Reworking a two-helix binding face on the tail completion protein gp17

The target is tail completion protein gp17 from Enterobacteriaceae; the chain used here may be one domain of it. The binder is a minibinder of 94 residues. Every structure and every effect on binding described below is computed, and none has been tested in the laboratory.

Target sequence: MTEADIYLPLSGLAGGQVYPYVAPLSPDGNVSISPPWLVFSLPQENSADVFCGAAESMTTIQIDVYALTVDDARELRRLAIDALTTLGITEIRKYQDYEPDSRLYRSTFEASITW

Starting design: QSVRERARQKSDEEIAAFFSELLGASREEQKETLKKYLGVSDEEAEAYLSSPQAVQNLRIATEAVAQRPDDPELARNALNNIAAHLDREIALLQ

Computed backbone of the complex, before any changes:
């Protein structure tokens, strides 16, 4: 499971503003693009120890959506979850936050993919 | 005229060729490919490719398109993503 596998189903969301790990930054360290955008990451990969000989890998994915309103952020997260169902995501865990420095709403989810 | 606007004008065949040329490309080949298809200057392409984040994004988009070579919508979305990032890096050149 690679970043390309995750990017593929998400590619059309947020007007194409879909980035791995970090959105484009200016030299001062601030995000240089206008919302909305989506960031995805693969923060964790585990291999199961199974005696039947096949070690299954489990990748945790994390999606962070940034938008000017909470409704827009939540909707884009919903669309991202729907797009990723084709990968067989499980164990979906969501949270909602507000980033005061950027004045943006962030809608996040984590999920697991076995591959 | 922005790189995003130039990208929107590319045909599906041009976009497929762009990603085909990027697959496995060296940094110099990446630079020439950006100049050829997106009309950016040498300096603009170098600015983009000097960002490790931009190079990572370029690789990931190229790999995704390679997984589905018969999906012109994916390739177009990927090109638009790259073009938007290029516009941002070019804006930072002063």
């Amino acid at each position: 499971m690679t970043e390309a596998d995750i990017y593929l189903p998400l590619s059309g969301l947020a007007g194409g503003q879909v980035y791995p790990y970090v959105a484009p930054l200016s030299p001062d360290g601030n995000v240089s693009i206008s919302p909305p955008w989506l960031v995805f990451s693969l923060p964790q990969e585990n291999s199961a120890d199974v005696f039947c000989g096949a070690a299954e890998s489990m990748t945790t994915i994390q999606i962070d959506v940034y938008a000017l309103t909470v409704d827009d952020a939540r909707e884009l997260r919903r669309l991202a979850i729907d797009a990723l169902t084709t990968l067989g995501i499980t164990e979906i865990r969501k949270y909602q936050d507000y980033e005061p420095d950027s004045r943006l709403y962030r809608s996040t989810f984590e999920a697991s993919i076995t591959w | 005229q922005s790189v995003r606007e130039r990208a929107r004008q590319k045909s599906d065949e041009e976009i497929a060729a762009f990603f085909s040329e990027l697959l496995g490309a060296s940094r110099e080949e990446q630079k020439e490919t950006l100049k050829k298809y997106l009309g950016v200057s040498d300096e603009e392409a170098e600015a983009y490719l000097s960002s490790p984040q931009a190079v990572q994004n370029l690789r990931i988009a190229t790999e995704a398109v390679a997984q589905r070579p018969d999906d012109p919508e994916l390739a177009r979305n990927a090109l638009n993503n790259i073009a938007a990032h290029l516009d941002r890096e070019i804006a930072l050149l002063q």

The starting design meets the target mainly through its last two helices, helix 5 and helix 6. Along helix 5, Gln53 hydrogen-bonds to the backbone of the target's Val22, Asn57 touches Pro20, Ile60 reaches Glu3, Tyr7 and Pro20, Ala64 rests on Ala4 and Tyr7, and Gln67 hydrogen-bonds to Asp5. Arg68, in the loop between the helices, lies against the target's Leu8. On helix 6, Leu74 also meets Leu8, Asn77 sits by Ser11 and Gly12, and Asn81 hydrogen-bonds to the backbone of Gly16 and Val18 while touching Tyr19. Further along, His85 contacts Pro24, Arg88 hydrogen-bonds to the backbone of Ser32, and Leu92 covers Ser26 and Pro27. The target thus offers a helix with nonpolar and acidic residues, a short strand, and loops beyond it.

Each round below starts from the best design so far.

1. The edit is alanine 64 to leucine, on helix 5. Predicted binding is weaker, so the starting design is kept. Ala64 sits against the target's Ala4 and Tyr7, both on its helix. With leucine there, the model no longer places the binder with confidence, so no new contacts can be read. The likely reason is size: the larger side chain may not fit where a methyl group did.

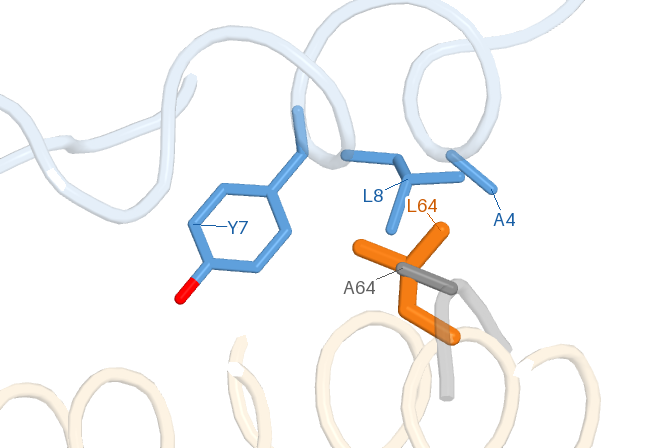
Alanine 64 to leucine near the target's Ala4, Tyr7 and Leu8, with the old side chain in gray, the new one in orange and target residues in blue. Only one of the repeated predictions is pictured each time, with dashes for its possible hydrogen bonds; the text goes by what most predictions agree on, which may be fewer bonds.

2. The edit is arginine 68 to phenylalanine, in the loop between helices 5 and 6. Predicted affinity is about unchanged, and the edit is not carried forward. Arginine lies against the target's Leu8, and so does phenylalanine. Elsewhere, the binder's Asn57 picks up a contact with Tyr19. Exchanging a charged side chain for an aromatic one seems to matter little here, perhaps because both can cover the same leucine.

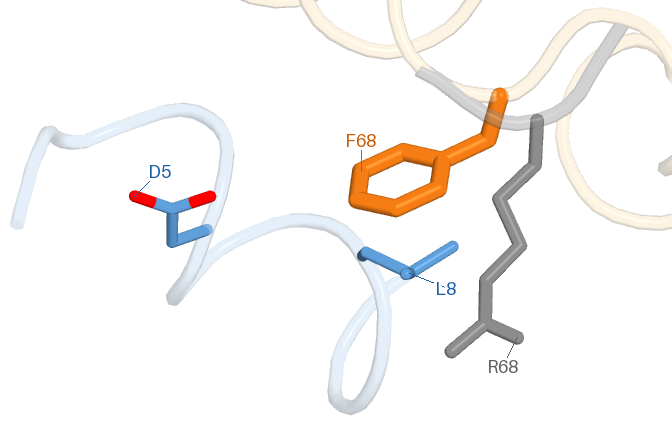
Arginine 68 to phenylalanine, shown with the target's Asp5 and Leu8.

3. The edit is leucine 74 to serine, on helix 6. The model sees no real difference in binding, and leucine stays. Serine is smaller and polar, yet still touches the target's Leu8. Around it, the binder's Ala61 and Asn81 now contact Tyr7, Asn81 also hydrogen-bonds to it, and Ala64 lets go of it. These gains may offset the smaller nonpolar surface at position 74.

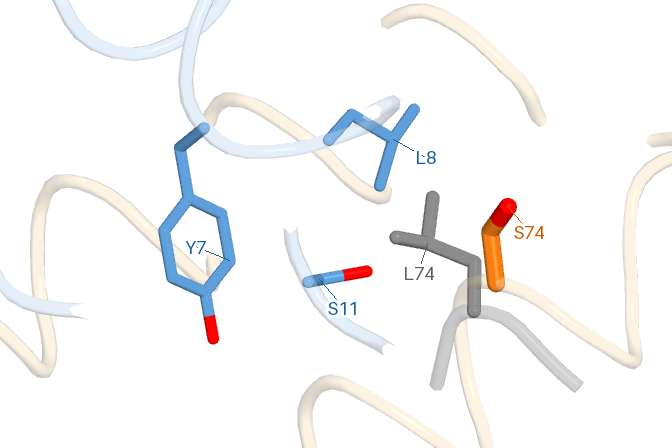
Leucine 74 to serine, shown with the target's Tyr7, Leu8 and Ser11.

4. The edit is arginine 88 to leucine, on helix 6. This design is predicted to bind better than the starting one and becomes the best design so far. Arginine hydrogen-bonds to the backbone of the target's Ser32 and touches Ser32 and Ile33. Leucine gives up the hydrogen bond, keeps both of those contacts and adds Pro24. A plausible reading is that a nonpolar side chain suits the proline and isoleucine here better than a charged one.

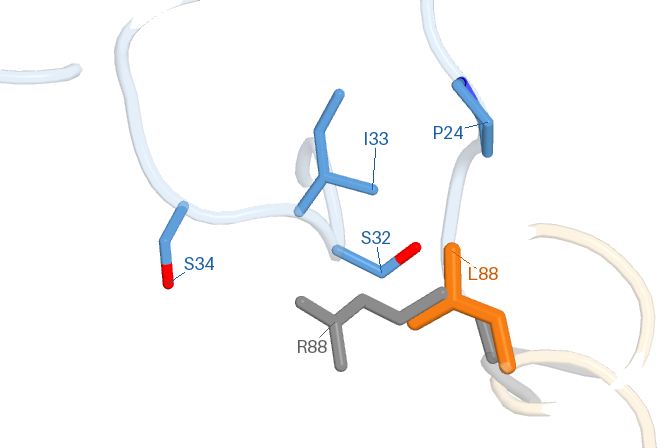
Arginine 88 to leucine, shown with the target's Pro24, Ser32, Ile33 and Ser34.

5. The edit is asparagine 77 to tyrosine, on helix 6. It is expected to hurt binding badly, and the best design so far is unchanged. Asn77 sits against the target's Ser11 and Gly12, two small residues at the end of its helix. Once tyrosine replaces it, the predicted complex loses its well-defined arrangement. Tyrosine is much bulkier than asparagine, and the space beside these small residues is probably too tight for it.

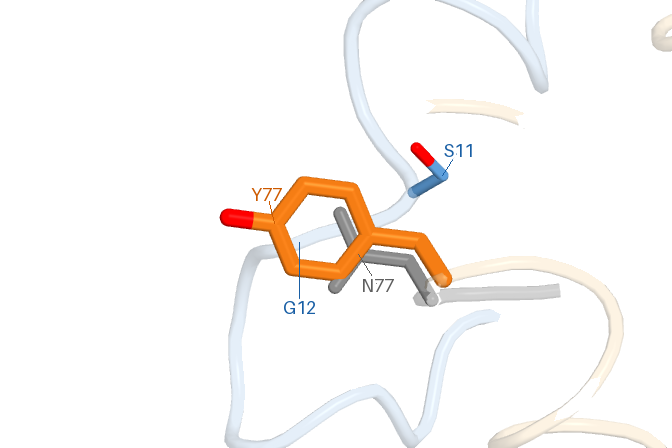
Asparagine 77 to tyrosine, shown with the target's Ser11 and Gly12.

6. The edit is glutamine 67 to asparagine, at the end of helix 5 nearest the loop. By the model, this version is less likely to bind, and glutamine is retained. Glutamine hydrogen-bonds to the target's Asp5. Asparagine carries the same amide on a shorter side chain and makes only marginal contact with Ala4 and Asp5. Gln53, farther up the helix, also loses a hydrogen bond to the backbone of Ala23. The lost reach at position 67 is a likely contributor.

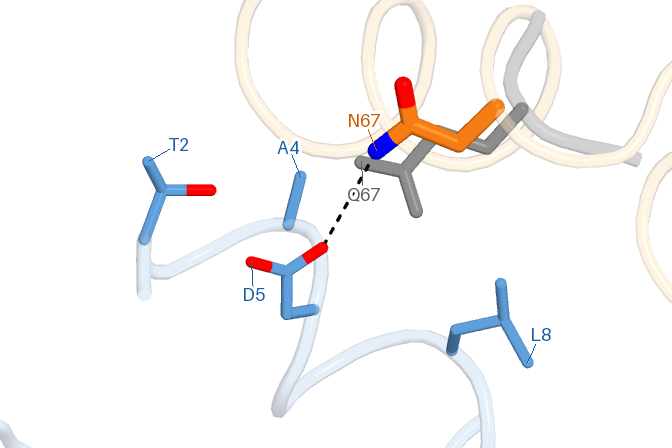
Glutamine 67 to asparagine, shown with the target's Thr2, Ala4, Asp5 and Leu8.

7. Two edits come together: arginine 4 to threonine on helix 1, and alanine 64 to isoleucine on helix 5. Predicted binding is far weaker, and neither is kept. Arg4 has no steady contact with the target beforehand, while Ala64 rests on Ala4 and Tyr7. Afterwards the model cannot settle on how the two proteins meet. Isoleucine, like the leucine of round 1, is bulkier than alanine, which may be part of the cause, but the pair cannot be separated here.

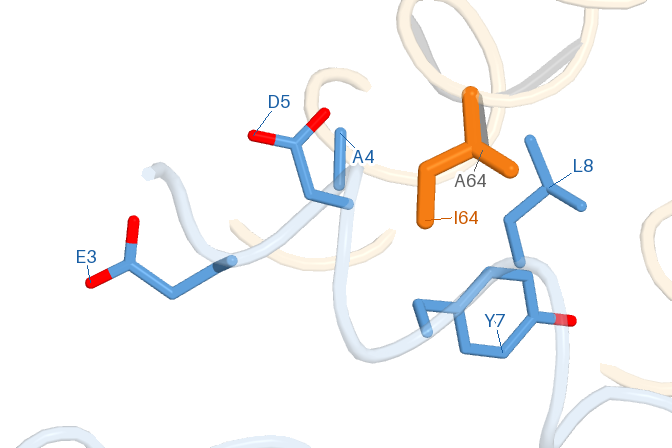
Alanine 64 to isoleucine, laid onto the earlier design's pose, with the target's Glu3, Ala4, Asp5, Tyr7 and Leu8.

8. The edit is alanine 78 to valine, on helix 6. Predicted affinity decreases sharply, and alanine remains. Ala78 has only a slight contact with the target's Tyr7, so little is lost directly. Yet with valine the modelled interface becomes uncertain. Valine adds just two carbons, which hints that there is very little spare room at this position.

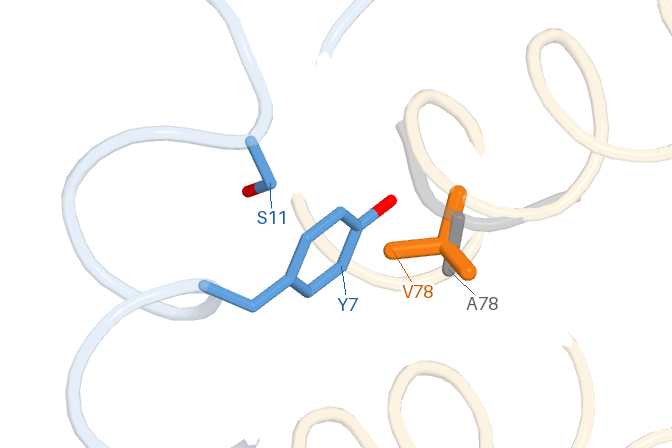
Alanine 78 to valine, shown with the target's Tyr7 and Ser11.

9. The edit is isoleucine 60 to valine, in the middle of helix 5. The model predicts stronger binding, and this becomes the best design so far, now carrying Leu88 and Val60. Isoleucine touches the target's Glu3, Tyr7 and Pro20; valine keeps the first two and drops Pro20. Meanwhile Ala64 and Gln67 both gain contact with Leu8. The slightly smaller side chain may let the rest of the helix settle closer to the target.

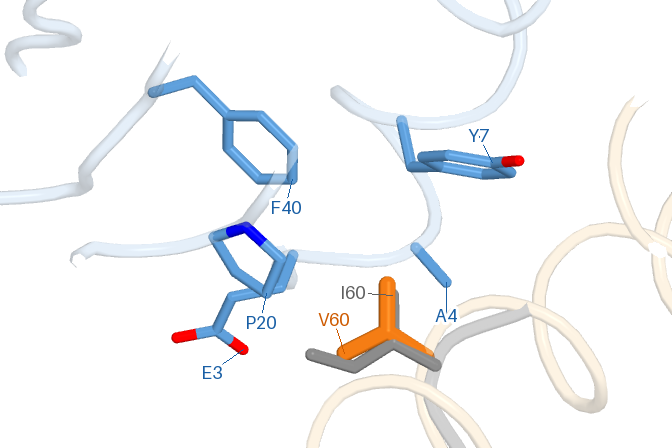
Isoleucine 60 to valine, shown with the target's Glu3, Ala4, Tyr7, Pro20 and Phe40.

10. The edit is glutamine 56 to glutamate, on helix 5. It is predicted to bind far worse, and glutamine stays. Gln56 lies against the target's Pro20. Glutamate is nearly the same size but negatively charged, and it comes close to the target's Glu3, which is negative too. Arg59 forms a salt bridge with Glu3 and Val60 regains Pro20, but neither makes up the difference. Repulsion between like charges is the likeliest explanation.

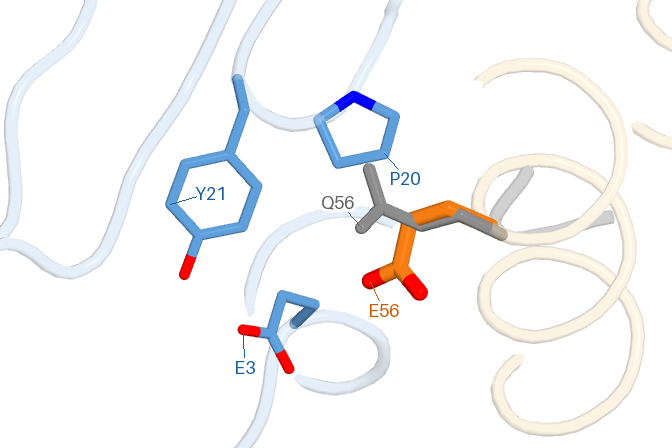
Glutamine 56 to glutamate, shown with the target's Glu3, Pro20 and Tyr21.

11. Two edits come together: alanine 64 to phenylalanine on helix 5, and alanine 78 to isoleucine on helix 6. Predicted binding drops by a large margin, and both alanines are kept. Ala64 now touches the target's Ala4, Tyr7 and Leu8, while Ala78 only grazes Tyr7. With both residues enlarged, the model gives no dependable interface. Added bulk is the probable problem, though this round cannot say how much each edit contributes.

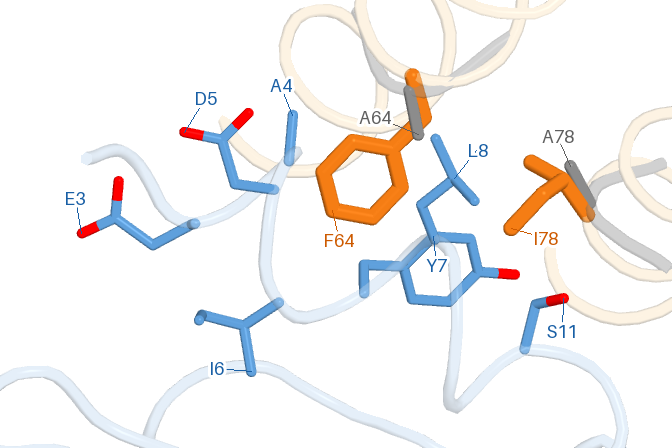
Alanine 64 to phenylalanine and alanine 78 to isoleucine, laid onto the earlier design's pose, with the target's Glu3, Ala4, Asp5, Ile6, Tyr7, Leu8 and Ser11.

12. Two edits come together: glutamine 67 to glutamate on helix 5, and histidine 85 to phenylalanine on helix 6. Predicted affinity increases greatly, and both are carried forward in the best design so far. Glu67 gives up the hydrogen bond to the target's Asp5 and sits near that like charge, but still touches Leu8. Phe85 keeps Pro24 and adds Tyr19. Gln56 reaches Tyr21, Val60 regains Pro20, and Asn57 shifts from Pro20 to Tyr19, while Gln53 loses its hydrogen bonds to the backbone of Val22 and Ala23. The added aromatic contact may well help, but the gain belongs to the pair.

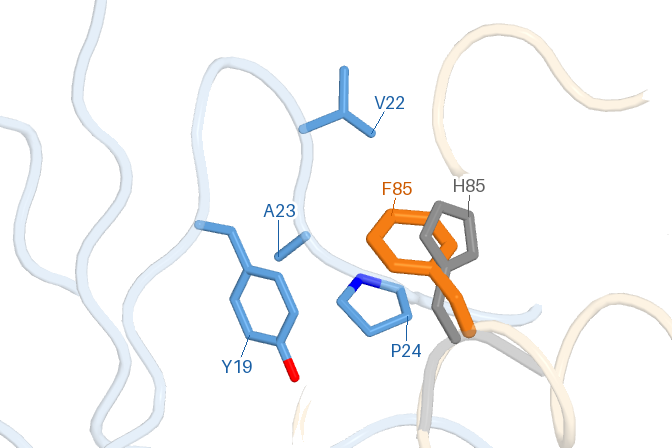
Histidine 85 to phenylalanine, with the old binder laid onto the new pose, and the target's Tyr19, Val22, Ala23 and Pro24.

13. The edit is alanine 78 to tyrosine, on helix 6. The design is much less likely to bind, by the model, and alanine holds its place. As before, Ala78 makes only slight contact with the target's Tyr7. Tyrosine brings a large ring, and the prediction no longer fixes the binder in one place. Crowding is again the simplest inference, in line with what valine does at this position.

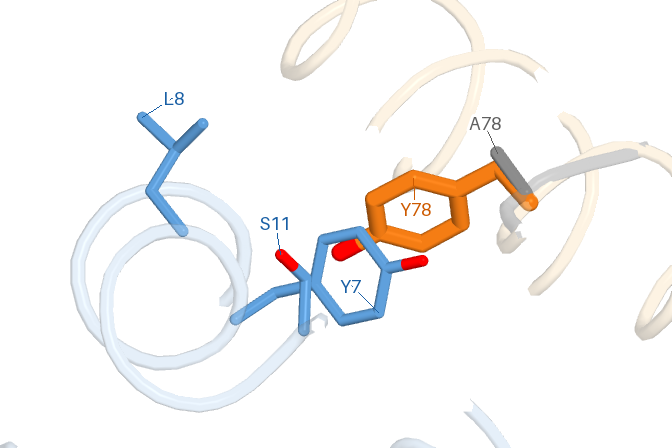
Alanine 78 to tyrosine, laid onto the earlier design's pose, with the target's Tyr7, Leu8 and Ser11.

14. The edit is leucine 88 to methionine, on helix 6. Predicted binding is weaker, and leucine is kept. In the current design Leu88 touches the target's Pro24, Leu25 and Ser26; methionine holds the first two and loses Ser26. Asn57 also drops Tyr19, while Gln56 gains a hydrogen bond to the backbone of Pro20. Both side chains are nonpolar and similar in size, so the contacts account for the result only in part.

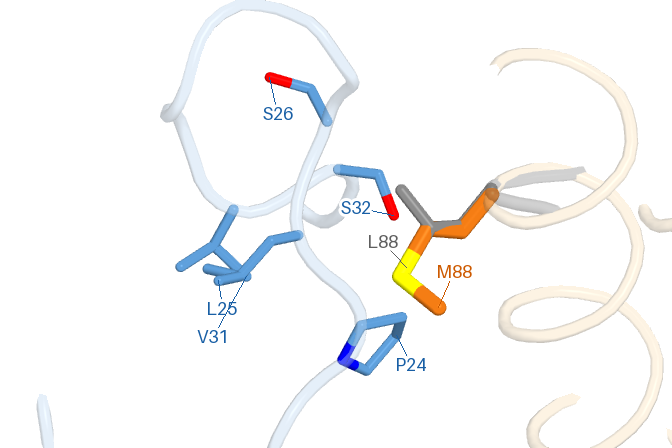
Leucine 88 to methionine, shown with the target's Pro24, Leu25, Ser26, Val31 and Ser32.

15. The edit is glutamate 67 to arginine, on helix 5. Predicted affinity barely moves, and glutamate stays. The charge is reversed: instead of sitting near the target's Asp5 with a like charge, the side chain forms a salt bridge with it. Both versions touch Leu8. That this brings no predicted gain suggests that charge counts for little here, perhaps because both long side chains can cover Leu8.

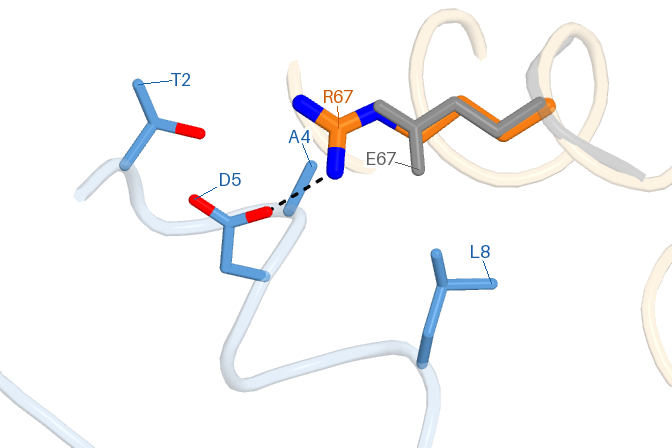
Glutamate 67 to arginine, shown with the target's Thr2, Ala4, Asp5 and Leu8.

16. Two edits come together: alanine 64 to leucine on helix 5, and asparagine 81 to aspartate on helix 6. The combination is expected to hurt binding severely, and neither edit is kept. Ala64 touches the target's Tyr7 and Leu8. Asn81 hydrogen-bonds to the backbone of Gly16 and Val18 and to Tyr19, which it also touches. None of this survives in a form the model is sure of. Aspartate swaps a neutral amide for a negative charge, which may upset those bonds, but leucine 64 already weakens predicted binding in round 1, so the blame cannot be divided.

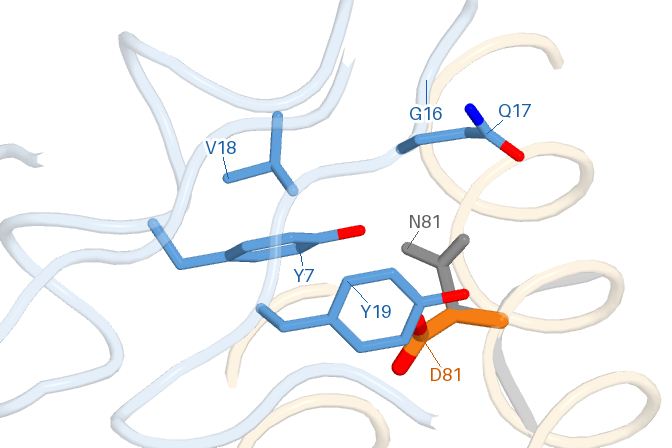
Asparagine 81 to aspartate, laid onto the earlier design's pose, with the target's Tyr7, Gly16, Gln17, Val18 and Tyr19.

17. The edit is arginine 59 to lysine, on helix 5. It is predicted to make next to no difference, and arginine remains. Neither side chain has a lasting contact with the target, and both are positively charged. A change this mild, away from the main contacts, would be expected to have little effect.

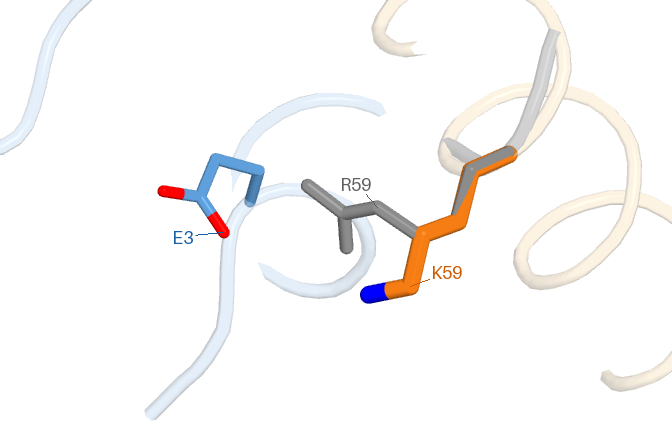
Arginine 59 to lysine, shown with the target's Glu3.

18. The edit is leucine 74 to threonine, on helix 6. Predicted binding is essentially level, and leucine is kept. Leu74 touches the target's Tyr7 and Leu8. Threonine loses both contacts but hydrogen-bonds to Ser11, and Ala64 gains Ala4. The new polar contact may roughly balance the lost nonpolar ones.

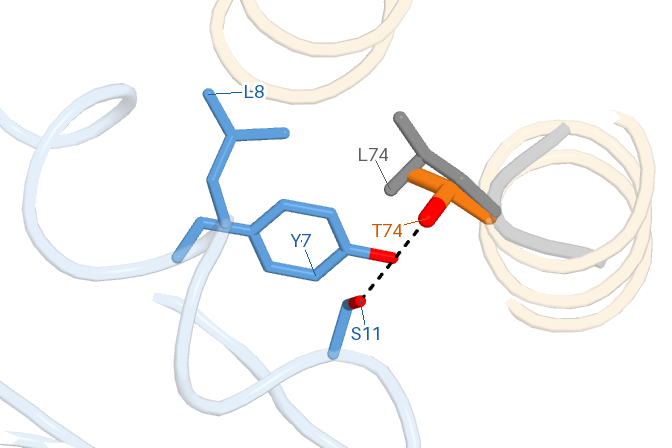
Leucine 74 to threonine, shown with the target's Tyr7, Leu8 and Ser11.

The best design overall is the one from round 12. It differs from the start by valine 60, glutamate 67, phenylalanine 85 and leucine 88, and its predicted binding is far stronger.

Final design: QSVRERARQKSDEEIAAFFSELLGASREEQKETLKKYLGVSDEEAEAYLSSPQAVQNLRVATEAVAERPDDPELARNALNNIAAFLDLEIALLQ

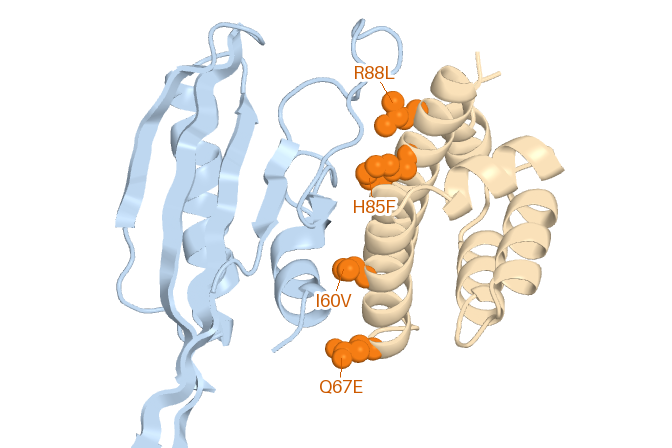
The whole final complex, with the target in pale blue, the binder in pale orange, and the side chains that differ from the start as orange spheres.

What this target wants from a binder, as far as the predictions go, is two closely fitted helices with small residues where they press against the target's own helix. Positions 64 and 78 favor alanine. Every larger side chain tried at either is predicted to do worse, although at 64 only leucine was tested alone. Position 77 favors asparagine over tyrosine beside Ser11 and Gly12.

Nonpolar side chains are favored toward the far end of helix 6. Leucine at 88 is predicted to beat both arginine and methionine near Pro24, and phenylalanine at 85 looks promising against Tyr19 and Pro24, though it was only tested together with glutamate 67. On helix 5, valine is preferred to isoleucine at 60.

Polar positions need more care. Glutamine at 56 is favored over glutamate, which brings a negative charge near Glu3. Asparagine at 81 is worth keeping for its hydrogen bonds, though aspartate there was never tried alone. At 67, a long side chain seems to matter more than its charge: glutamate and arginine come out level, while asparagine is predicted to be worse than glutamine. Positions 59, 68 and 74 tolerate the changes tried, so they are reasonable places to adjust other properties. The predictions advise most strongly against adding bulk at 64, 77 or 78, and against negative charge at 56.